Target, a tetratricopeptide repeat protein from Mucilaginibacter: MKTLILVLLIIYSAWQTETFEQSYQEGFAFLQARNFQSAIAKFKYSYKINRNYKTAYYIALCYSRMHSVDSCKKYAQIVMNDSQTPANYKLESRNMYNSTQSNISVSGRMESETDK

Starting design, an antibody Fv (H: heavy chain, L: light chain, each numbered sequentially): VH: EVQLLESGGGLVQPGGSLRLSCAASGLTISNYDMTWVRQAPGKGLEWVSGIFNIGSAKYYADSVKGRFTISRDNSKNTLYLQMNSLRAEDTAVYYCAKDGKYLSFMEYWGQGTLVTVSS VL: DIQMTQSPSSLSASVGDRVTITCRSSQGIGTILAWYQQKPEKAPQSLIYASSRLQSGVPSRFSGSGSGTDFTLTISNLQPEDFATYYCQQQFTTPMTFGGGTKVEIK

Here is the predicted structure of the unmutated complex.
């Protein structure tokens, strides 16, 4: 009884670890196929288990490509604010954020400047 | 300034081949999804093929699948469309277009190159 | 494949008029719908993206709306330079299909 429960818990834990990495890889495959809705679903599942700036970046990109401005802004800010994010990803996320702010109100006009 | 310049169009017999080029300046084509769109004389726009920057996946309209091949040469900053087994219905002006880096729409278009397939 | 049905195929209007062009997709595409303007013997130019957002440099008399399957392009206070053919396009999935176009002519 106790040995079987331990074995099942070990198998379940290994399955969950493989599932989060598999979900990330499935998300990336959907991204490569330009299927942004399915990519977001897979990346969000992966991100829930393993918070990673690169996963957040791809979620933001998928939302941007889908014209989902508010959701893109949310995840782009997560990437820019993460202390582990490399400078190139911070720059890309800033440019993405600014690109999706086009036609935003006067109160946001400085963030809507063209990419520089 | 972004510029896309198509070349390689001309008159070709049915069953023949052509390679179209789209030379880019003011952008690095490997950073963007790139697209070919055609317009038959007096007709509307038809999406032909795309090459996606992430993973370099290639996609084709059913009407050209198996006959056309999209590719790019990053060292020459040039997009290509190899057109084989050409048919009269392939007669069109062919445009290359650049997607927005972060948004899905055809942000910049070239001026087009005419392909005429005629016996 | 997603079919894009655009109507009308042509219309005649006077300077100062308000015109409305419709585009319907055969399945839901969210707001992943763009509008392009093409003048005679010219390449198309981007006009509207994300169903309702104006491309930089596009006059505010152009507006877009819609989500899901039904989309509209409206030109208020029509100007002489607006006589052109307008195309909608979905980029929700490949092939990235266009509508059949709407030619806007001066009365």
């Amino acid at each position: 009884m106790k040995t079987l429960i331990l074995v099942l818990l070990i198998i379940y834990s290994a399955w969950q670890t493989e599932t989060f990495e598999q979900s990330y890889q499935e998300g990336f495959a959907f991204l490569q196929a330009r299927n942004f809705q399915s990519a977001i679903a897979k990346f969000k599942y992966s991100y829930k288990i393993n918070r990673n700036y690169k996963t957040a970046y791809y979620i933001a990109l998928c939302y941007s490509r889908m014209h989902s401005v508010d959701s893109c802004k949310k995840y782009a800010q997560i990437v820019m604010n993460d202390s582990q994010t490399p400078a190139n990803y911070k720059l890309e996320s800033r440019n993405m954020y600014n690109s999706t702010q086009s036609n935003i109100s006067v109160s946001g006009r400085m963030e809507s400047e063209t990419d520089k | 300034e972004v510029q896309l310049l198509e070349s390689g169009g001309g008159l070709v017999q049915p069953g023949g081949s052509l390679r179209l080029s789209c030379a880019a300046s003011g952008l690095t084509i490997s950073n963007y999804d790139m697209t070919w769109v055609r317009q038959a004389p007096g007709k509307g726009l038809e999406w032909v093929s795309g090459i996606f920057n992430i993973g370099s996946a290639k996609y084709y309209a059913d009407s050209v699948k198996g006959r056309f091949t999209i590719s790019r040469d990053n060292s020459k900053n040039t997009l290509y469309l190899q057109m084989n087994s050409l048919r009269a219905e392939d007669t069109a002006v062919y445009y290359c277009a650049k997607d927005g880096k972060y948004l899905s729409f055809m942000e910049y278009w070239g001026q087009g190159t005419l392909v005429t397939v005629s016996s | 494949d997603i079919q894009m049905t655009q109507s009308p195929s042509s219309l005649s209007a006077s300077v100062g008029d308000r015109v409305t062009i419709t585009c319907r997709s055969s399945q839901g595409i969210g707001t992943i719908l763009a509008w392009y303007q093409q003048k005679p013997e010219k390449a198309p130019q981007s006009l509207i993206y994300a169903s309702s957002r104006l491309q930089s440099g596009v006059p505010s008399r152009f507006s877009g709306s819609g989500s899901g399957t039904d989309f509209t392009l409206t030109i208020s206070n029509l100007q002489p330079e607006d006589f052109a053919t307008y195309y909608c396009q979905q980029q929700f999935t490949t092939p990235m299909t266009f509508g059949g176009g709407t030619k806007v002519e001066i009365k």

Both the structures and the binding outcomes described here were computed from modeled complexes of the target and the binder; none was measured.

## Mutant 1: H:A57P

H:Ala57 lay in CDR-H2 of the starting design, where its small side chain made only slight contact with target Gln32. The substitution put proline there. H:A57P was evaluated for its effect on binding to the target, and the predicted call was favorable.

H:Pro57 rested more fully against Gln32, and the modeled pose moved somewhat. Proline is bulkier than alanine and restricts the backbone, so a better-filled contact and a stiffer loop are a plausible reason. H:Pro57 was carried forward.

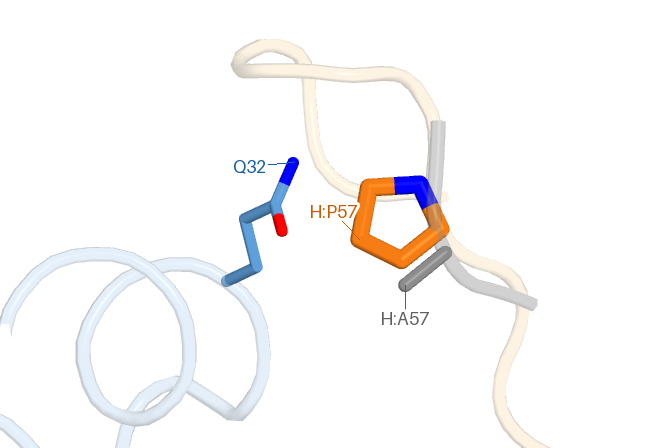
H:A57P beside target Gln32, with the old side chain in gray, the new one in orange and the target in blue. Here and below, any dashes link polar atoms that lie close in one sampled model; the text follows the consensus of the predictions, so the two can differ.

## Mutant 2: L:T31K with L:I32N

Two neighbors in CDR-L1 changed together. In the working design, the backbone of L:Thr31 hydrogen-bonded to target His67, while the side chain of L:Ile32 lay against Met66 and His67. The pair L:T31K and L:I32N was predicted to be unfavorable for binding.

The model placed the binder differently. L:Lys31 had no lasting contact with the target, and L:Asn32 made only a glancing one, with Gln84. Replacing a greasy side chain with a polar one probably weakened the hold on Met66, but this mutant alone cannot divide the loss between the two substitutions. The working design kept L:Thr31 and L:Ile32.

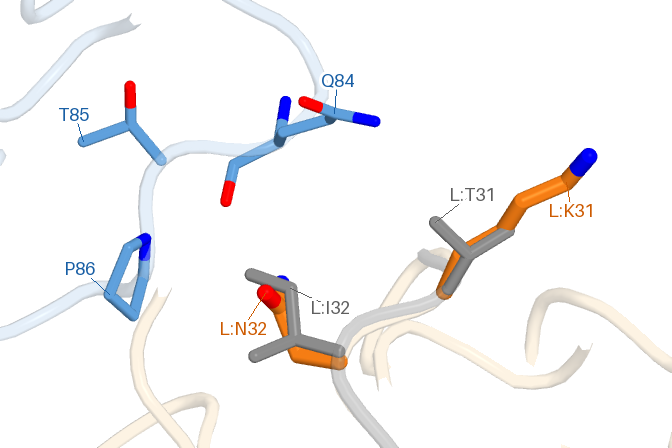
L:T31K and L:I32N near target Gln84, Thr85 and Pro86, with the old binder laid onto the new pose.

## Mutant 3: L:I32N

Consider L:I32N by itself, with L:Thr31 left in place. The residue being replaced was the same L:Ile32, resting on target Met66 and His67. Relative to the working design, the predicted affinity of this binder for the target was lowered, and by a wide margin.

The modeling gave no reliable placement for the mutant, so no new contacts can be described. Asparagine is polar and cannot replace the hydrophobic surface that isoleucine offered Met66, which is the likely reason. With L:Thr31 unchanged, the loss belongs to position 32. L:Ile32 stayed.

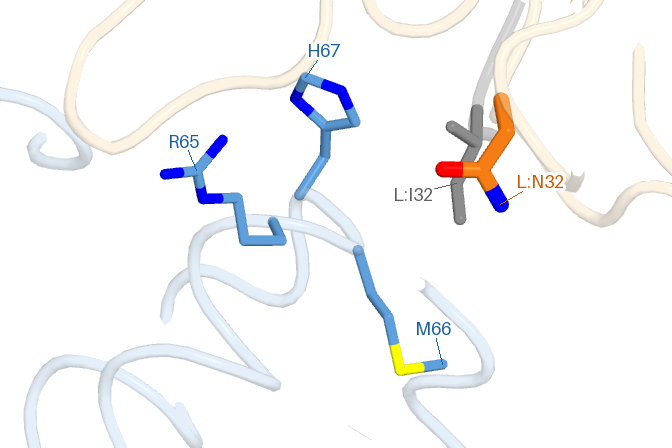
L:I32N beside target Arg65, Met66 and His67.

## Mutant 4: H:L103T with L:M96L

This mutant joined a CDR-H3 substitution to one in CDR-L3. H:Leu103 sat against target His67, and L:Met96 covered part of target Arg34. H:L103T and L:M96L were evaluated together for their effect on binding to the target, and the predicted call was strongly unfavorable.

Again the modeled placement could not be trusted, so the contacts do not explain the result. Threonine is more polar than leucine and may have suited the His67 contact less well, but L:M96L could also have contributed. Both original residues were retained.

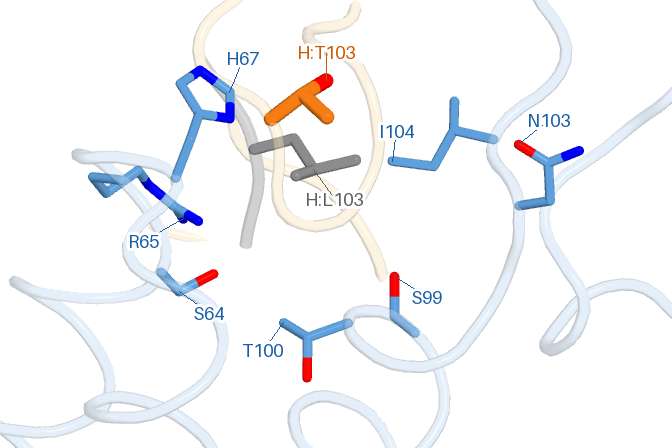
H:L103T near target His67 and Thr100, with Ser64, Arg65, Ser99, Asn103 and Ile104 also drawn.

## Mutant 5: H:F52V with H:L103V

H:Phe52, in CDR-H2, lay across target Leu31, Gln32, Arg34 and Phe36. H:Leu103, in CDR-H3, touched His67. Valine replaced both. The pair H:F52V and H:L103V was predicted to be unfavorable for binding.

H:Val52 kept only Arg34 from its former set, while H:Val103 still met His67. The pose moved, and H:Tyr59 lost both its side-chain hydrogen bond to the backbone of Gln32 and its contact with Ala33. The smaller, non-aromatic side chain at position 52 probably covered too little of the target, though the pair does not isolate it. Neither valine was carried forward.

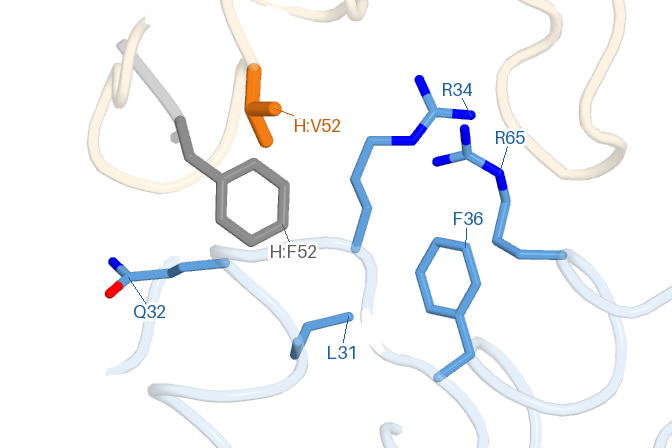
H:F52V beside target Leu31, Gln32, Arg34, Phe36 and Arg65.

## Mutant 6: H:N53W with H:L103V

Consider H:N53W combined with H:L103V. H:Asn53, in CDR-H2, had no lasting contact with the target, and H:Leu103 again rested on His67. Relative to the working design, the predicted affinity of this binder for the target was raised.

H:Trp53 now lay against target Leu61, and H:Ile54 reached the same leucine. H:Val103 made only light contacts with Ser64, Arg65 and His67. The backbone of H:Lys101 gained a hydrogen bond to Arg65, and L:Thr31 added a side-chain hydrogen bond to His67. There were costs as well: H:Asp99 lost its salt bridges with Arg34 and Arg65. New hydrophobic contact at Leu61 is a reasonable explanation, but the two substitutions were not separated. Both entered the working design.

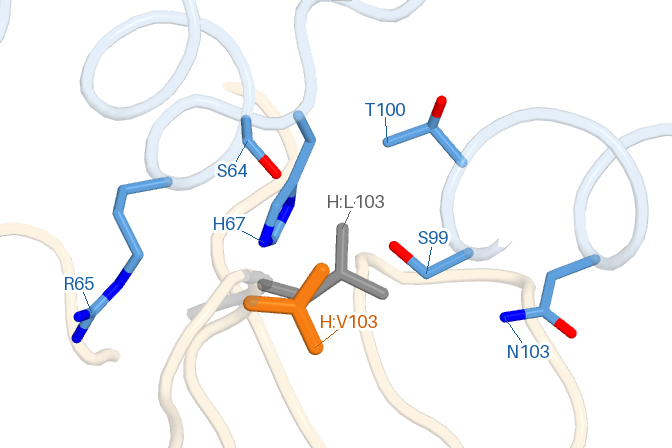
H:L103V near target Ser64, Arg65 and His67, with Ser99, Thr100 and Asn103 also drawn.

## Mutant 7: H:Y102D with L:S52R

H:Tyr102, in CDR-H3, was among the most connected residues in the interface. Its backbone hydrogen-bonded with Ser64 and Arg65, and its side chain bonded to Glu92 and lay against Asn95 and Met96. L:Ser52, in CDR-L2, had no lasting target contact. H:Y102D and L:S52R were evaluated for their combined effect on binding to the target, and the predicted call was strongly unfavorable.

No dependable pose emerged. Aspartate lacks tyrosine's aromatic ring and would bring negative charge toward Glu92, a likely problem, although L:S52R remains a possible contributor. The working design kept H:Tyr102 and L:Ser52.

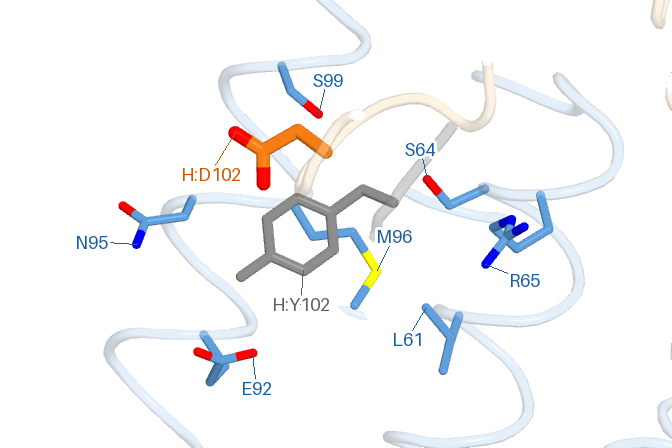
H:Y102D near target Glu92, Asn95, Met96, Ser64 and Arg65, with the mutant laid onto the earlier pose.

## Mutant 8: H:F52V

H:F52V returned, this time alone and in a working design that already carried H:Trp53 and H:Val103. H:Phe52 still covered target Leu31, Gln32, Arg34 and Phe36. The substitution was predicted to be strongly unfavorable for binding.

H:Val52 held on to Gln32 and Arg34 but gave up Leu31 and Phe36. H:Asp99 regained its salt bridge with Arg34, while H:Ile54 lost Leu61 and the backbone of H:Lys101 lost its bond to Arg65. Valine probably leaves too much of the hydrophobic surface uncovered, and the recovered salt bridge did not make up for it. Here the loss can be assigned to position 52. H:Phe52 stayed.

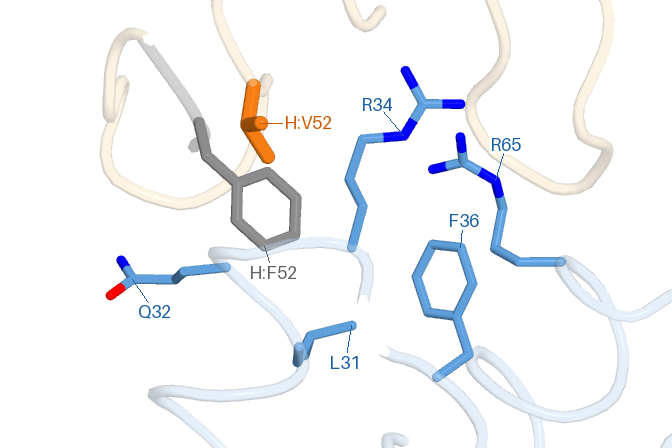
H:F52V beside target Leu31, Gln32, Arg34, Phe36 and Arg65 in the later working design.

## Mutant 9: H:D99E

Consider H:D99E in CDR-H3, a substitution that keeps the negative charge and lengthens the side chain. In the working design, H:Asp99 had no lasting contact with the target, having lost its earlier salt bridges. Relative to that design, the predicted affinity of this binder for the target was lowered by a wide margin.

The mutant had no trustworthy pose, and the contacts do not explain the size of the loss. The extra length may have disturbed the loop, but that is only a guess. H:Asp99 was retained.

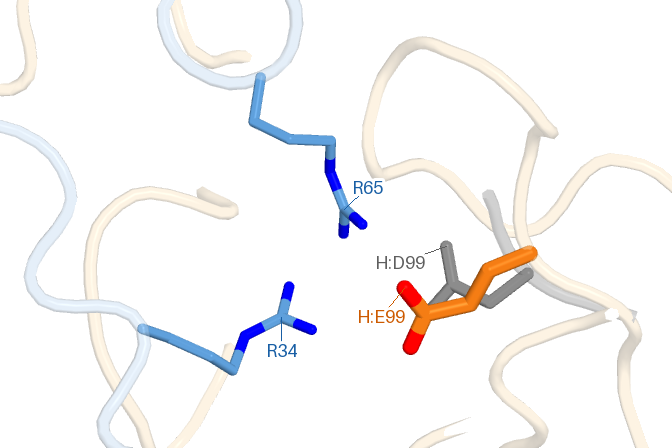
H:D99E near target Arg34 and Arg65, with the mutant laid onto the earlier pose.

## Mutant 10: L:T31I

In the working design, L:Thr31 hydrogen-bonded to target His67 through both its backbone and its side chain. The substitution put isoleucine there. L:T31I was evaluated for its effect on binding to the target, and the predicted call was unfavorable.

L:Ile31 lay against His67 but made neither hydrogen bond, and neighboring L:Ile32 lost its contact with Met66. H:Ser104 gained a hydrogen bond to Arg34. Isoleucine's side chain cannot hydrogen-bond, so it probably exchanged a polar match for a less suitable greasy one. L:Thr31 stayed.

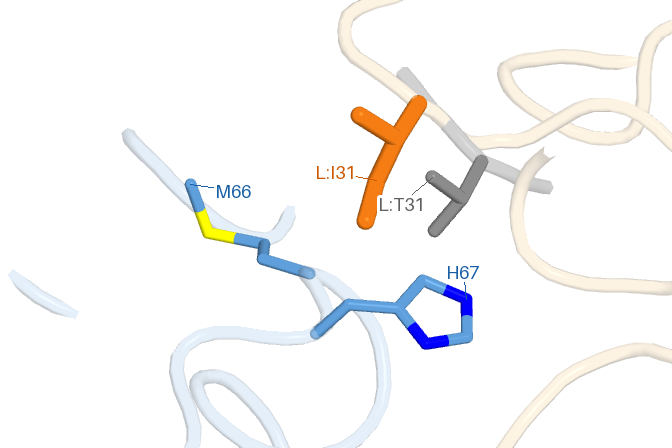
L:T31I beside target Met66 and His67.

## Mutant 11: H:I54F with H:K101R

H:Ile54, in CDR-H2, touched target Phe28, Leu31 and Leu61. H:Lys101, in CDR-H3, formed a salt bridge with Glu92 and a backbone hydrogen bond to Arg65. The pair H:I54F and H:K101R was predicted to be favorable for binding.

H:Phe54 kept Phe28 and Leu31, gave up Leu61, and added Gln32 and Tyr58. H:Arg101 preserved both of its predecessor's polar links and also lay along Ile104 and Val106. H:Tyr32 joined in, touching Ile104 and hydrogen-bonding to its backbone. A larger aromatic side chain and a broader positive one plausibly covered more of the target, but their shares are unknown. Both were carried forward.

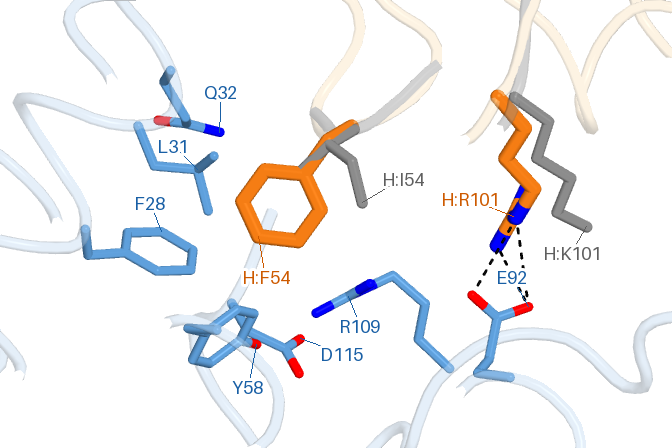
H:I54F and H:K101R near target Phe28, Leu31, Gln32, Tyr58 and Glu92, with the old binder laid onto the new pose.

## Mutant 12: H:R101A

Consider H:R101A, which cut the new arginine back to alanine. H:Arg101 had combined the Glu92 salt bridge with contacts to Ile104 and Val106 and a backbone hydrogen bond to Arg65. Relative to the working design, the predicted affinity of this binder for the target was lowered by a wide margin.

H:Ala101 kept only Val106 from that set, and its backbone bonded to Arg109 instead. H:Tyr32 also let go of Ile104. Alanine has no charge to pair with Glu92, the likeliest reason for the loss. H:Arg101 stayed.

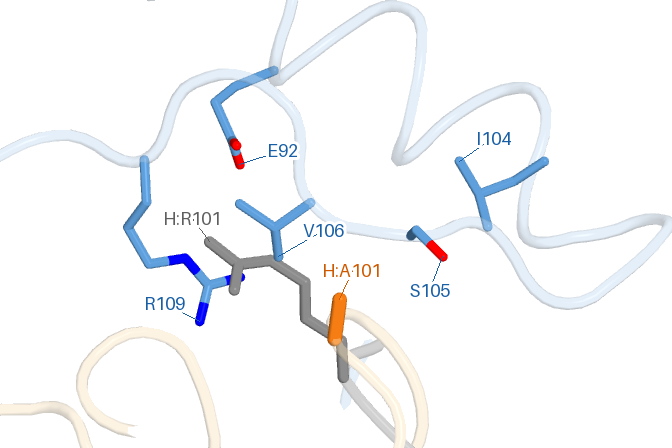
H:R101A beside target Glu92, Ile104, Ser105, Val106 and Arg109.

## Mutant 13: H:F54M with L:R53Y

H:Phe54 rested on target Phe28, Leu31, Gln32 and Tyr58. L:Arg53, in CDR-L2, only brushed Val69. H:F54M and L:R53Y were evaluated together for their effect on binding to the target, and the predicted call was strongly unfavorable.

H:Met54 kept Tyr58 and found Ser112 but left Phe28 and Leu31. L:Tyr53 did reach His67. Elsewhere, H:Trp53 lost Leu61 and H:Arg101 lost Ile104. Losing the aromatic ring at position 54 may be the main cost, though L:R53Y was not tested separately. Both earlier residues were kept.

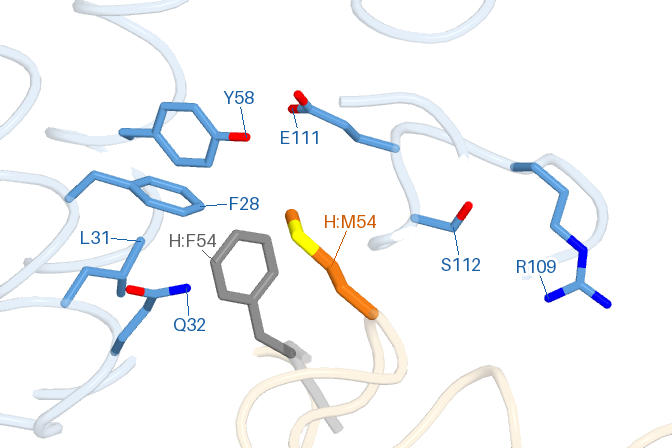
H:F54M near target Phe28, Leu31, Gln32, Tyr58 and Ser112, with Arg109 and Glu111 also drawn.

## Mutant 14: H:F54K with L:I32L

Position 54 changed again, from the same H:Phe54 with its four contacts, now alongside L:Ile32, which lay on target Met66 and His67. The pair H:F54K and L:I32L was predicted to be strongly unfavorable for binding.

H:Lys54 made only a faint contact with Tyr58, and L:Leu32 kept Met66 but not His67. H:Trp53 again lost Leu61, and H:Arg101 lost Ile104. A charged lysine is a poor substitute for phenylalanine beside Phe28 and Leu31, which probably mattered, but L:I32L may have added to the loss. Neither substitution was adopted.

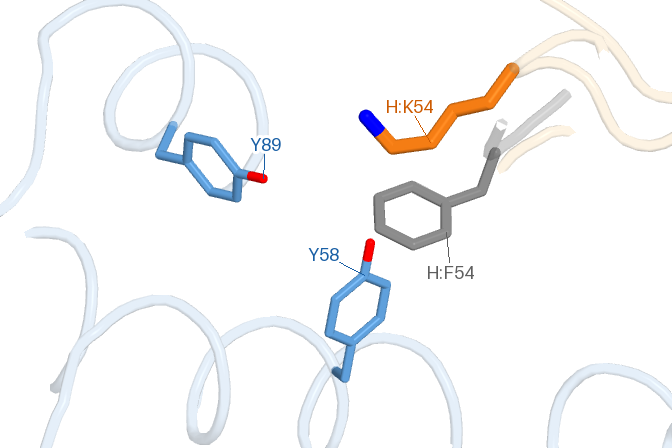
H:F54K near target Tyr58 and Tyr89, with the old binder laid onto the new pose.

## Mutant 15: H:F52I with H:F54L

Consider H:F52I and H:F54L, which replaced both CDR-H2 phenylalanines with aliphatic residues. H:Phe52 covered target Leu31, Gln32, Arg34 and Phe36; H:Phe54 covered Phe28, Leu31, Gln32 and Tyr58. Relative to the working design, the predicted affinity of this binder for the target was lowered.

H:Leu54 kept all four contacts and added Ser112 and a backbone hydrogen bond to Gln32. H:Ile52, however, only grazed Gln32 and Arg34. H:Val103 and the backbone of L:Thr31 both lost His67. The thinner coverage at position 52 is the more visible weakness, but the pair does not prove it was the cause. Both phenylalanines stayed.

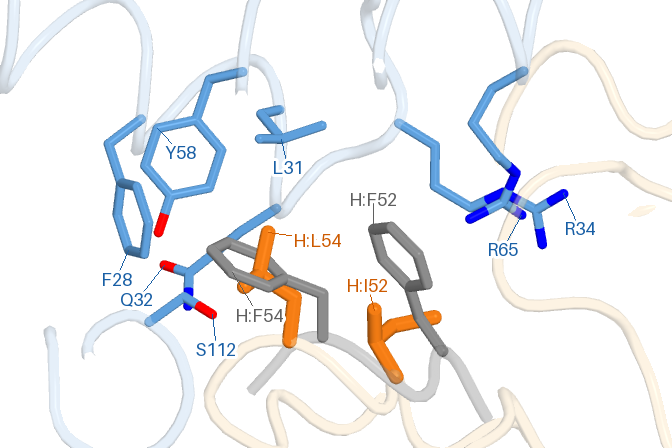
H:F52I and H:F54L beside target Phe28, Leu31, Gln32, Arg34, Tyr58 and Ser112, with Arg65 also drawn.

## The final design

The best design overall was the one reached with mutant 11, carrying H:N53W, H:I54F, H:A57P, H:K101R and H:L103V. It was predicted to bind far better than the starting design.

Final design: VH: EVQLLESGGGLVQPGGSLRLSCAASGLTISNYDMTWVRQAPGKGLEWVSGIFWFGSPKYYADSVKGRFTISRDNSKNTLYLQMNSLRAEDTAVYYCAKDGRYVSFMEYWGQGTLVTVSS VL: DIQMTQSPSSLSASVGDRVTITCRSSQGIGTILAWYQQKPEKAPQSLIYASSRLQSGVPSRFSGSGSGTDFTLTISNLQPEDFATYYCQQQFTTPMTFGGGTKVEIK

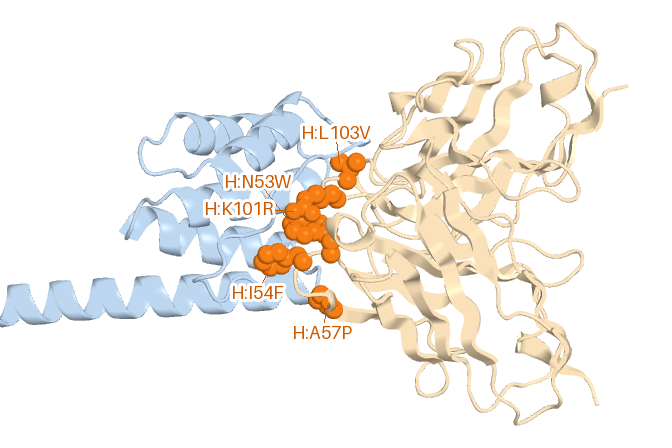
The whole final complex, with the target in pale blue, the binder in pale orange and the side chains that differ from the start as orange spheres.

## What this target wants from a binder

The predictions favored a broad hydrophobic face on CDR-H2. Position H:52 wanted phenylalanine over Leu31 and Phe36: valine failed there alone, and both valine and isoleucine failed in pairs. Phenylalanine also looked best at H:54, beside Phe28, Leu31 and Tyr58, although every test there was paired. Tryptophan at H:53 and proline at H:57 supported this face, the tryptophan's benefit being shared with H:L103V.

CDR-H3 needed a positive, extended side chain at H:101 to meet Glu92; removing it was costly. H:Tyr102 linked several target residues and is best left alone, though its only test was paired. H:Asp99 should also stay, for reasons the contacts do not reveal. At H:103, valine was acceptable in the final context, but its own effect remains unresolved.

On the light chain, the predictions favored threonine at L:31, for hydrogen bonding to His67, and isoleucine at L:32, against Met66. The main things to avoid were a polar residue at L:32, small side chains at H:52 or H:101, and a charged one at H:54, the last with the doubt that a paired test leaves.